Fitting a nanobody to tRNA pseudouridine synthase C

The site on this target, tRNA pseudouridine synthase C from Gammaproteobacteria, posed a problem of mixed chemistry. Leucines, a valine and aromatic rings lay among charged side chains and exposed backbone, so a binder had to cover the greasy parts without leaving polar groups unpartnered. All structures and outcomes here came from computation, and none from an assay.

The target sequence, possibly a single domain, was: MLEILYQDPWLVAVNKPAGWLVHRSWLDRDEKVVVMQTVRDQIGQHVFTAHRLDRPTSGVLLMGLSSEAGRRLAQQFRAAPHP

The starting nanobody was: EVQLQASGGGLVQAGGSLRLSCAASGRTSNTLESAWFRQAPGKEREFVTAILPSTDVASYTDSVKGRFTISRDNAKNTVYLEMNSLKPEDTAVYYCATLVRLPGRNPSEFGYTLYWGQGTQVTVSS

A model of the two together, with the target as the first chain:
Amino acid sequence: MLEILYQDPWLVAVNKPAGWLVHRSWLDRDEKVVVMQTVRDQIGQHVFTAHRLDRPTSGVLLMGLSSEAGRRLAQQFRAAPHP
Amino acid sequence: EVQLQASGGGLVQAGGSLRLSCAASGRTSNTLESAWFRQAPGKEREFVTAILPSTDVASYTDSVKGRFTISRDNAKNTVYLEMNSLKPEDTAVYYCATLVRLPGRNPSEFGYTLYWGQGTQVTVSS
């Protein structure tokens, strides 16, 4: 089971183990454990990516607990400073 | 509300080290996550590292794991990025970001705001 580091009605943060996938891609033919599916099964609700840019190897991974939460966070990343 | 000041960038030779600082001021007591991102010329901004100050659990992108270390000094409201074994591909503008949970006007409203610093240039030469 994944370690839940923080949870409220909008967000969840987990401690991702090394070697786990965040989500399954079409290129991924291995029987690897998928974080988003594991968290969904563990807490009883769907989770959504909060940033399009992060792919940590391990450690803290922040996810939305609704598509709206994911969308609102992604909008704030898009408003970020541009060099 | 929250202002972030990033510093510590510069020019360094490959194999060298730098320490970046991100000093926060304003309402920082509800910080959920602090992070570093970077953007090289002509590339999308990419995640580098993050830390949850409540647990000190950190995460790193693959290309920097083992070479970079994020840390936090709560007394100074400052987040650090120690960069070692620097490579030319680490050349980028580095941005710190802080996700803060603000009290909402309605408890059911989404109350997270992501604040960004202005960035600091890191250039790694051969």
């Amino acid at each position: 089971m994944l370690e839940i580091l923080y949870q409220d009605p909008w967000l969840v943060a987990v401690n991702k183990p090394a070697g786990w996938l965040v989500h399954r891609s079409w290129l991924d033919r291995d029987e690897k454990v998928v974080v988003m599916q594991t968290v969904r099964d563990q807490i009883g609700q769907h989770v959504f990516t909060a940033h399009r840019l992060d792919r940590p190897t391990s450690g803290v991974l922040l996810m939305g607990l609704s598509s709206e939460a994911g969308r609102r966070l992604a909008q704030q990343f898009r408003a970020a400073p541009h060099p | 509300e929250v202002q972030l000041q990033a510093s510590g960038g510069g020019l360094v030779q490959a194999g060298g080290s730098l320490r970046l600082s991100c000093a926060a001021s304003g309402r920082t007591s509800n910080t959920l996550e602090s992070a570093w991102f970077r953007q090289a010329p002509g590339k999308e901004r990419e995640f580098v590292t993050a830390i949850l100050p409540s647990t000190d659990v950190a995460s790193y992108t693959d290309s920097v794991k083992g070479r970079f270390t994020i840390s936090r000094d709560n007394a100074k409201n400052t987040v650090y990025l120690e960069m070692n074994s620097l490579k030319p591909e680490d050349t980028a503008v580095y941005y710190c970001a802080t996700l803060v949970r603000l009290p909402g006007r309605n408890p059911s409203e989404f109350g997270y705001t992501l604040y960004w610093g202005q960035g600091t240039q890191v250039t790694v030469s051969s």

Numbering is sequential along each chain, with no antibody scheme applied. Each design was made from the best design so far and compared with it. Edits always refer to the binder, whose three variable loops are CDR1, CDR2 and CDR3.

The first edit was S to Y at position 108 in CDR3, where the serine grazed target W10. Predicted binding trailed that of the starting design. The tyrosine came no closer to W10, and a backbone hydrogen bond between binder Y60 and target T57 disappeared. The larger ring apparently offered nothing in return.

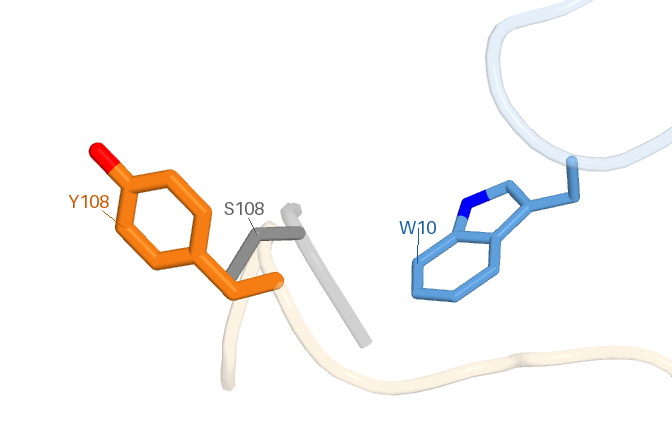
S to Y at position 108 beside target W10, with the old side chain gray, the new one orange and target residues blue. Only one of the repeated predictions is pictured each time, with dashes for its possible hydrogen bonds; only those that persist from model to model count as bonds in the text.

Binder V57 in CDR2 rested on target L5, G59 and V60. With V to T at position 57, expected affinity fell sharply. No reliable bound structure emerged. Threonine is close to valine in shape but swaps a methyl for a hydroxyl, which was probably costly to bury against this nonpolar patch.

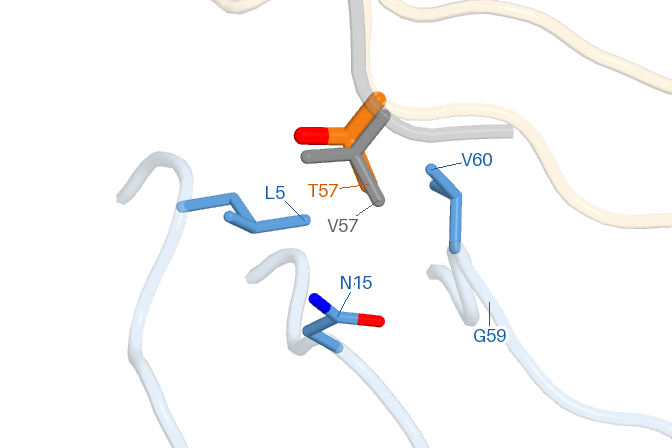
V to T at position 57, with target L5, N15, G59 and V60.

The edit F to N at position 110 replaced a CDR3 ring that lay against target W10, A69, R72 and L73. Our model estimated that it greatly diminished binding. The nanobody could not be placed with confidence, plausibly because a small polar amide could not cover the broad surface between the tryptophan and the helix.

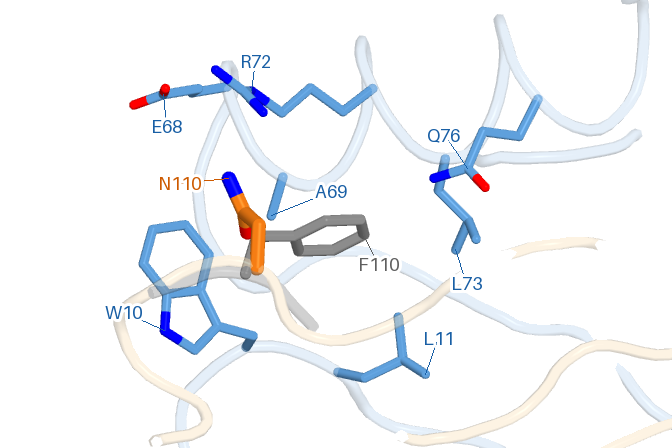
F to N at position 110, with target W10, A69, R72 and L73.

Two CDR2 edits came together, L to F at position 52 and S to L at position 59. The leucine had touched target L5 and V60, while the serine touched target P56, G59 and V60 and hydrogen-bonded to the V60 backbone. This was probably a much worse binder. Its placement was uncertain, and either added bulk could have crowded the target strand.

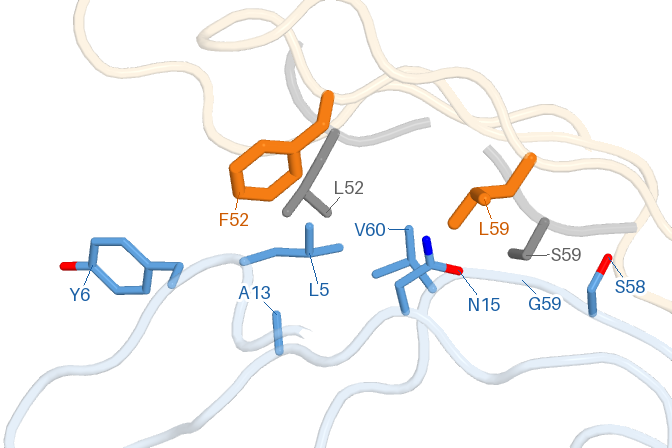
L to F at position 52 and S to L at position 59, with target L5, G59 and V60.

The next design combined F to Y at position 110 with Y to A at position 112. Binder F110 had bridged target W10 and the helix. Binder Y112 had hydrogen-bonded to target Y6 and D8, packed against D8, W10 and L11, and bonded through its backbone to Q76. Predicted binding fell far behind the best design so far, with no dependable pose. Removing one ring and adding a hydroxyl to the other were both possible causes.

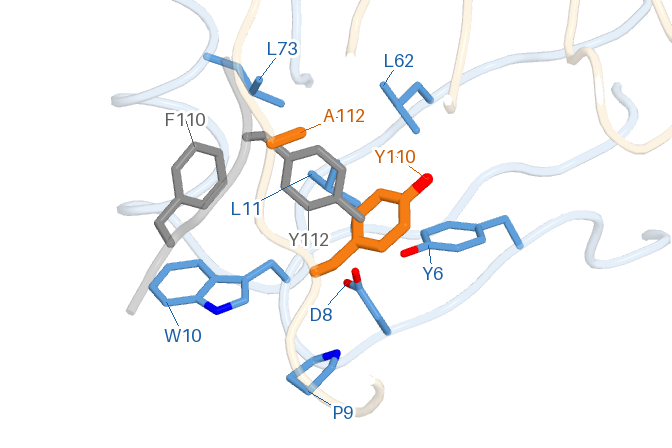
F to Y at position 110 and Y to A at position 112, overlaid on the earlier pose, with target Y6, D8, W10 and L73.

Binder T55 in CDR2 only brushed target L5. After T to S at position 55, affinity was expected to decrease. Serine kept that faint contact and binder V57 reached target N15, but binder Y60 lost its backbone bond to target T57. The missing methyl may have helped to position the loop.

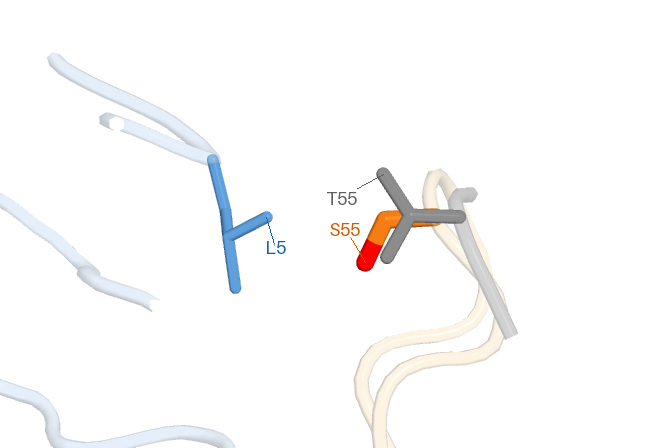
T to S at position 55, with target L5.

In CDR3, E to N at position 109 accompanied F to L at position 110. The glutamate had skimmed target W10, and the phenylalanine had covered W10 and the neighboring helix. The model estimated a large loss of binding and found no convincing complex. Leucine may have been a poor substitute for a flat ring, although the edit at 109 could also have contributed.

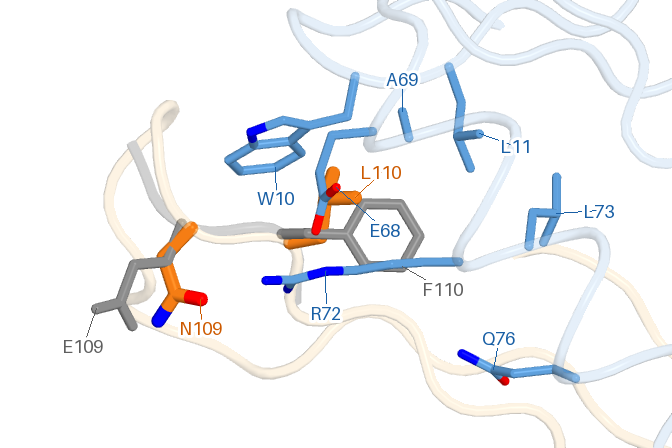
E to N at position 109 and F to L at position 110, with target W10, A69, R72 and L73.

Another design paired A to F at position 50 in CDR2 with Y to L at position 112. The alanine had hardly reached target V60, while the tyrosine lay among target Y6, D8, W10 and L11. The prediction was for a much worse binder. With no trustworthy structure, crowding at 50 could not be distinguished from loss of the ring at 112.

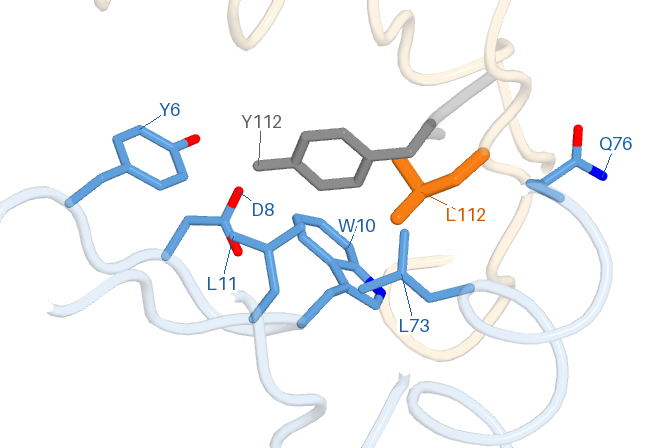
Y to L at position 112, with target Y6, D8, W10 and L11.

The edits L to P at position 52 and V to Y at position 57 replaced two CDR2 residues that shared target L5 and V60. Computed binding was far below that of the best design so far. The variant had no well-defined pose. Proline may have distorted the loop, or tyrosine may have been too large for the valine's place.

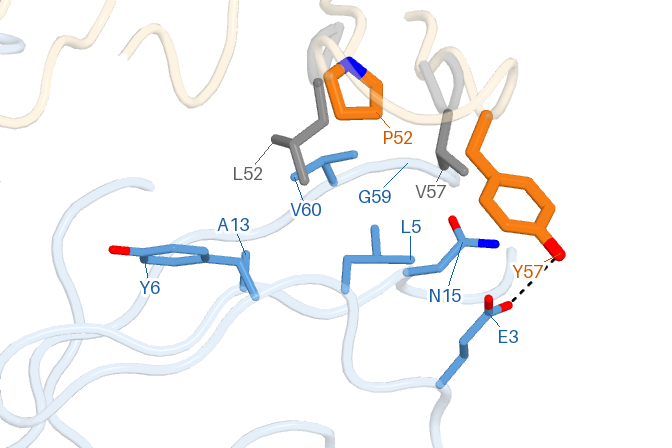
L to P at position 52 and V to Y at position 57, with target L5, G59 and V60.

Binder G111, between the two CDR3 rings, had no steady target contact. With G to P at position 111, expected affinity increased, and the edit was carried forward. Proline packed against target W10, while binder F47 lost contact with target D54. The proline probably supplied nonpolar surface for the tryptophan, and may also have stiffened the loop in a useful shape.

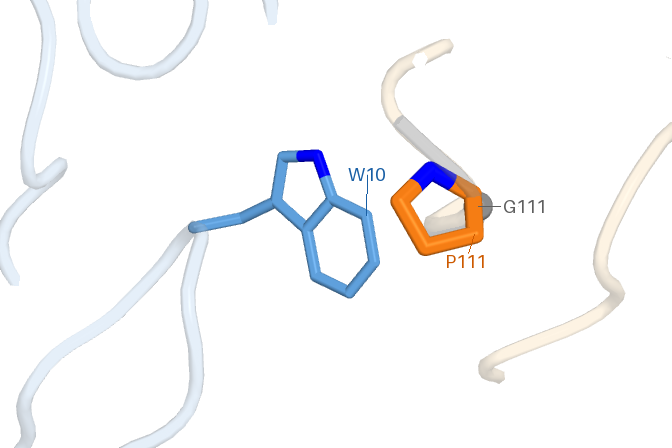
G to P at position 111, with target W10.

That proline on target W10 was then edited, P to W at position 111. Our model estimated that this severely diminished binding. It could no longer settle on a complex. The position seemed to suit a compact, constrained residue, and tryptophan brought bulk while giving up the constraint.

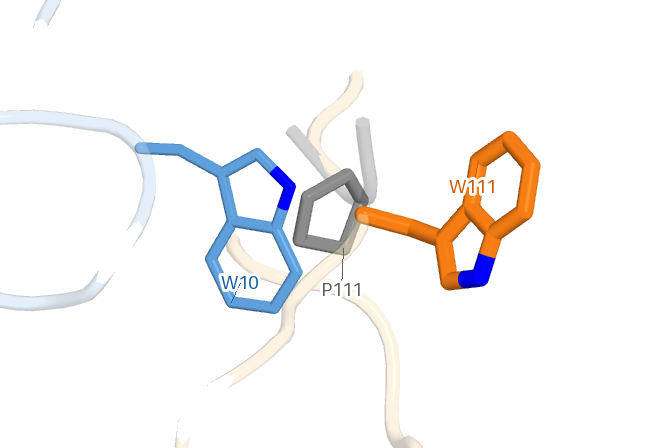
P to W at position 111, overlaid on the earlier pose, with target W10.

Next came V to P at position 57 with Y to F at position 112. The valine had sat on target L5, G59 and V60, and the tyrosine had hydrogen-bonded to target Y6 and D8. This was probably a worse binder. Binder F112 lacked those bonds but packed on target Y6, D8 and L11 and kept its backbone bond to Q76. Binder P57 made no steady contact, and binder S59 stopped packing on target V60, suggesting that CDR2 had loosened.

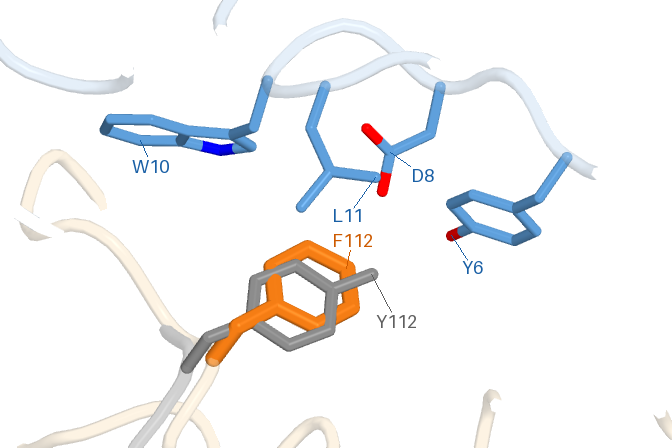
Y to F at position 112, with target Y6, D8, W10 and L11.

The edit A to G at position 58 in CDR2 was joined by L to Y at position 99 in CDR3. The alanine had lightly touched target S58, G59 and V60, and the leucine had rested on target L73. Predicted binding trailed the best design so far by a wide margin. Glycine kept the light contacts, tyrosine packed on L73 and hydrogen-bonded to its backbone, and binder L32 reached target L11. However, binder W116 lost a bond to the target Q76 backbone. Extra flexibility at 58 or bulk at 99 may have outweighed the gains.

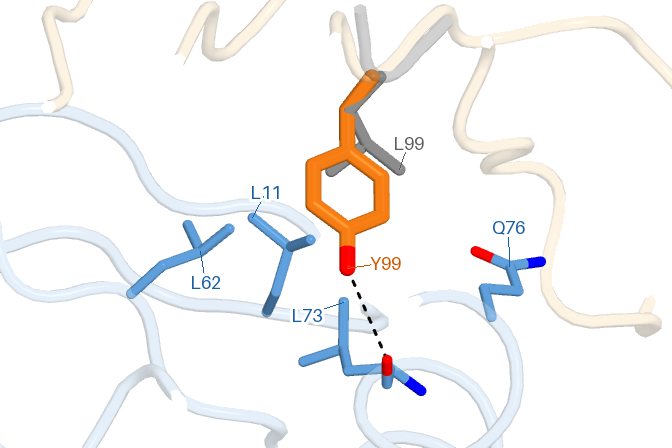
L to Y at position 99, with target L11, L62, L73 and Q76.

One design carried S to R at position 59 and R to Y at position 101 in CDR3. The serine had packed on target G59 and V60 and bonded to the V60 backbone, while the arginine grazed target D8 and W10. Affinity was predicted to drop. Binder R59 preserved the serine's contacts and added a salt bridge to target D54, whereas Y101 made no steady contact. An exposed salt bridge may have been worth little, or the positive charge near D8 may have been missed.

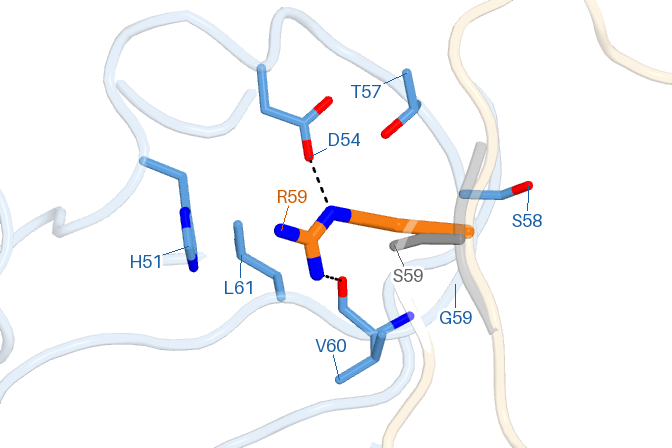
S to R at position 59, with target D54, G59 and V60.

In CDR1, E to Y at position 33 replaced a glutamate that by then made only glancing contact with target V60, L62 and F77. The model estimated that this boosted binding, and the edit was kept. Tyrosine packed against L62 and F77, and binder L32 shifted from target L62 to L11. An aromatic ring probably suited this greasy patch better than a carboxylate, which is costly to pull out of water.

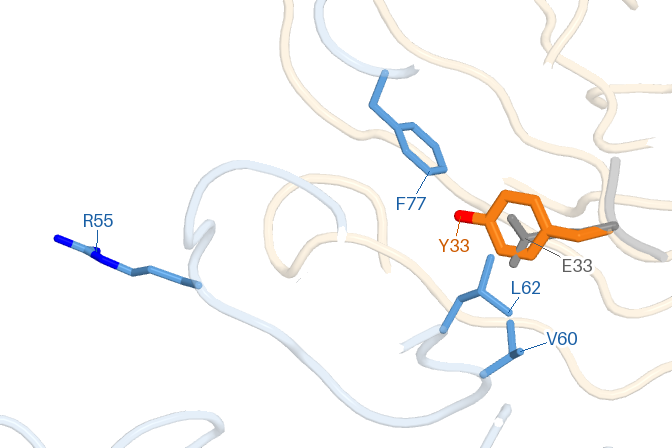
E to Y at position 33, with target V60, L62 and F77.

The following design had Y to V at position 33 and L to F at position 99, where the old residues covered target L62 and F77, and target L73, respectively. It was probably a much worse binder. Valine reached only L62, and binder L52 lost target A13. Phenylalanine touched target L73 and Q76, and binder R101 formed a salt bridge with target D8, but these evidently did not compensate. Either the smaller residue at 33 or the larger one at 99 could have been responsible.

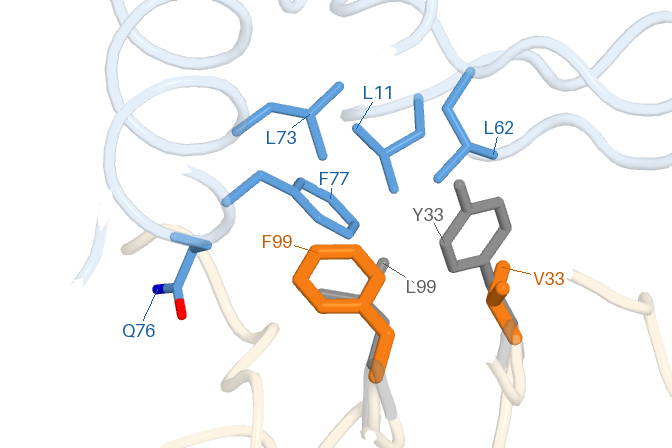
Y to V at position 33 and L to F at position 99, with target L62, L73, Q76 and F77.

Within CDR1, L to V at position 32 came with Y to M at position 33. The leucine had touched target Y6 and L11, and the tyrosine target L62 and F77. Modelled binding fell short of the best design so far. Valine retained only Y6 and methionine only L62, while binder L52, T55 and V57 each lost packing. The smaller pair seemed to span less of the surface and to unsettle CDR2.

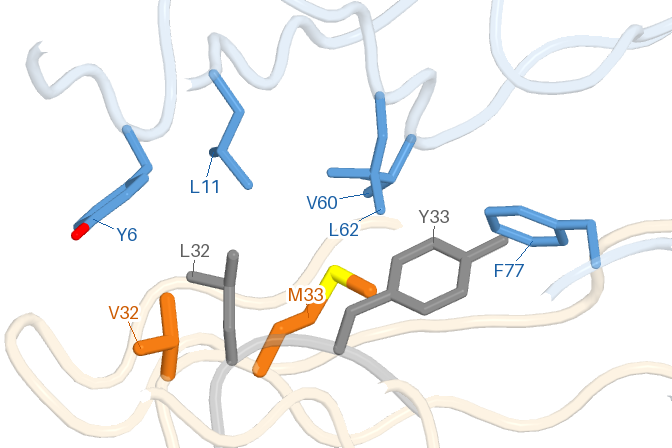
L to V at position 32 and Y to M at position 33, with target Y6, L11, L62 and F77.

The edit Y to F at position 112 was also made alone, removing the hydroxyl that bonded to target Y6 and D8. Expected affinity stayed about the same, and the tyrosine was retained. Phenylalanine packed on target Y6, D8 and L11 and kept the backbone bond to Q76. The hydroxyl's bonds perhaps only repaid the cost of leaving water. This also pointed to proline at 57 as the likelier liability in the earlier pairing.

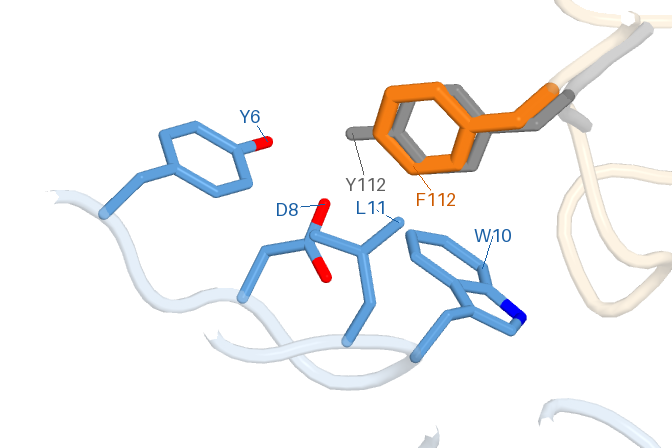
Y to F at position 112, with target Y6, D8, W10 and L11.

The edit T to I at position 31 in CDR1 was combined with A to T at position 58. The threonine had no steady target contact, and the alanine lay at the margin of target S58, G59 and V60. Our model estimated that the pair improved binding, and both edits were carried forward. Neither new residue gained contacts, although binder R101 formed a salt bridge with target D8. That bridge had also appeared in a poorer design, so the contacts did not clearly explain the gain.

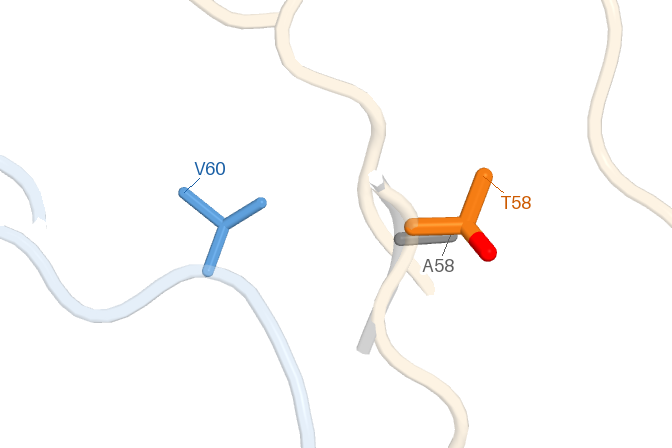
A to T at position 58, with target V60.

That design was the overall best, differing from the start by I31, Y33, T58 and P111. It was predicted to bind far better than the starting nanobody, with moderate confidence in the modelled interface.

Its sequence was: EVQLQASGGGLVQAGGSLRLSCAASGRTSNILYSAWFRQAPGKEREFVTAILPSTDVTSYTDSVKGRFTISRDNAKNTVYLEMNSLKPEDTAVYYCATLVRLPGRNPSEFPYTLYWGQGTQVTVSS

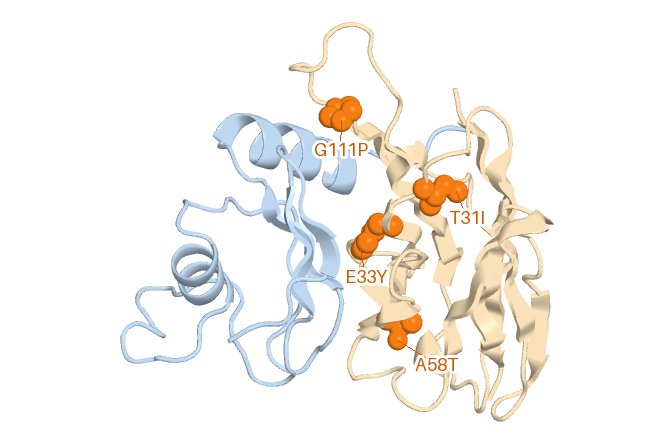
The whole final complex, with the target pale blue, the binder pale orange and side chains that differ from the start as orange spheres.

The predictions favored well-fitted nonpolar cover. In CDR3, that meant phenylalanine at 110 between target W10 and the helix, proline at 111 against W10, and an aromatic ring at 112 near target D8 and L11, with its hydroxyl optional. In CDR1, they favored tyrosine at 33 over target L62 and F77. In CDR2, they favored valine at 57 on target L5 and V60, with threonine at 55 alongside. Leucines at 32, 52 and 99 and serine at 59 were worth keeping, though they were only edited in pairs. Binder F37, Y95, L114 and W116 covered target F77 and P81 but were never varied.

The predictions argued against polar replacements at 57 and 110, bulky rings at 108 and 111, and designs that shrank the residues at 33 or 112. New hydrogen bonds and salt bridges were no guarantee of better predicted binding, and the clearest gains came from fitting a suitably sized ring onto a greasy patch that had been poorly covered.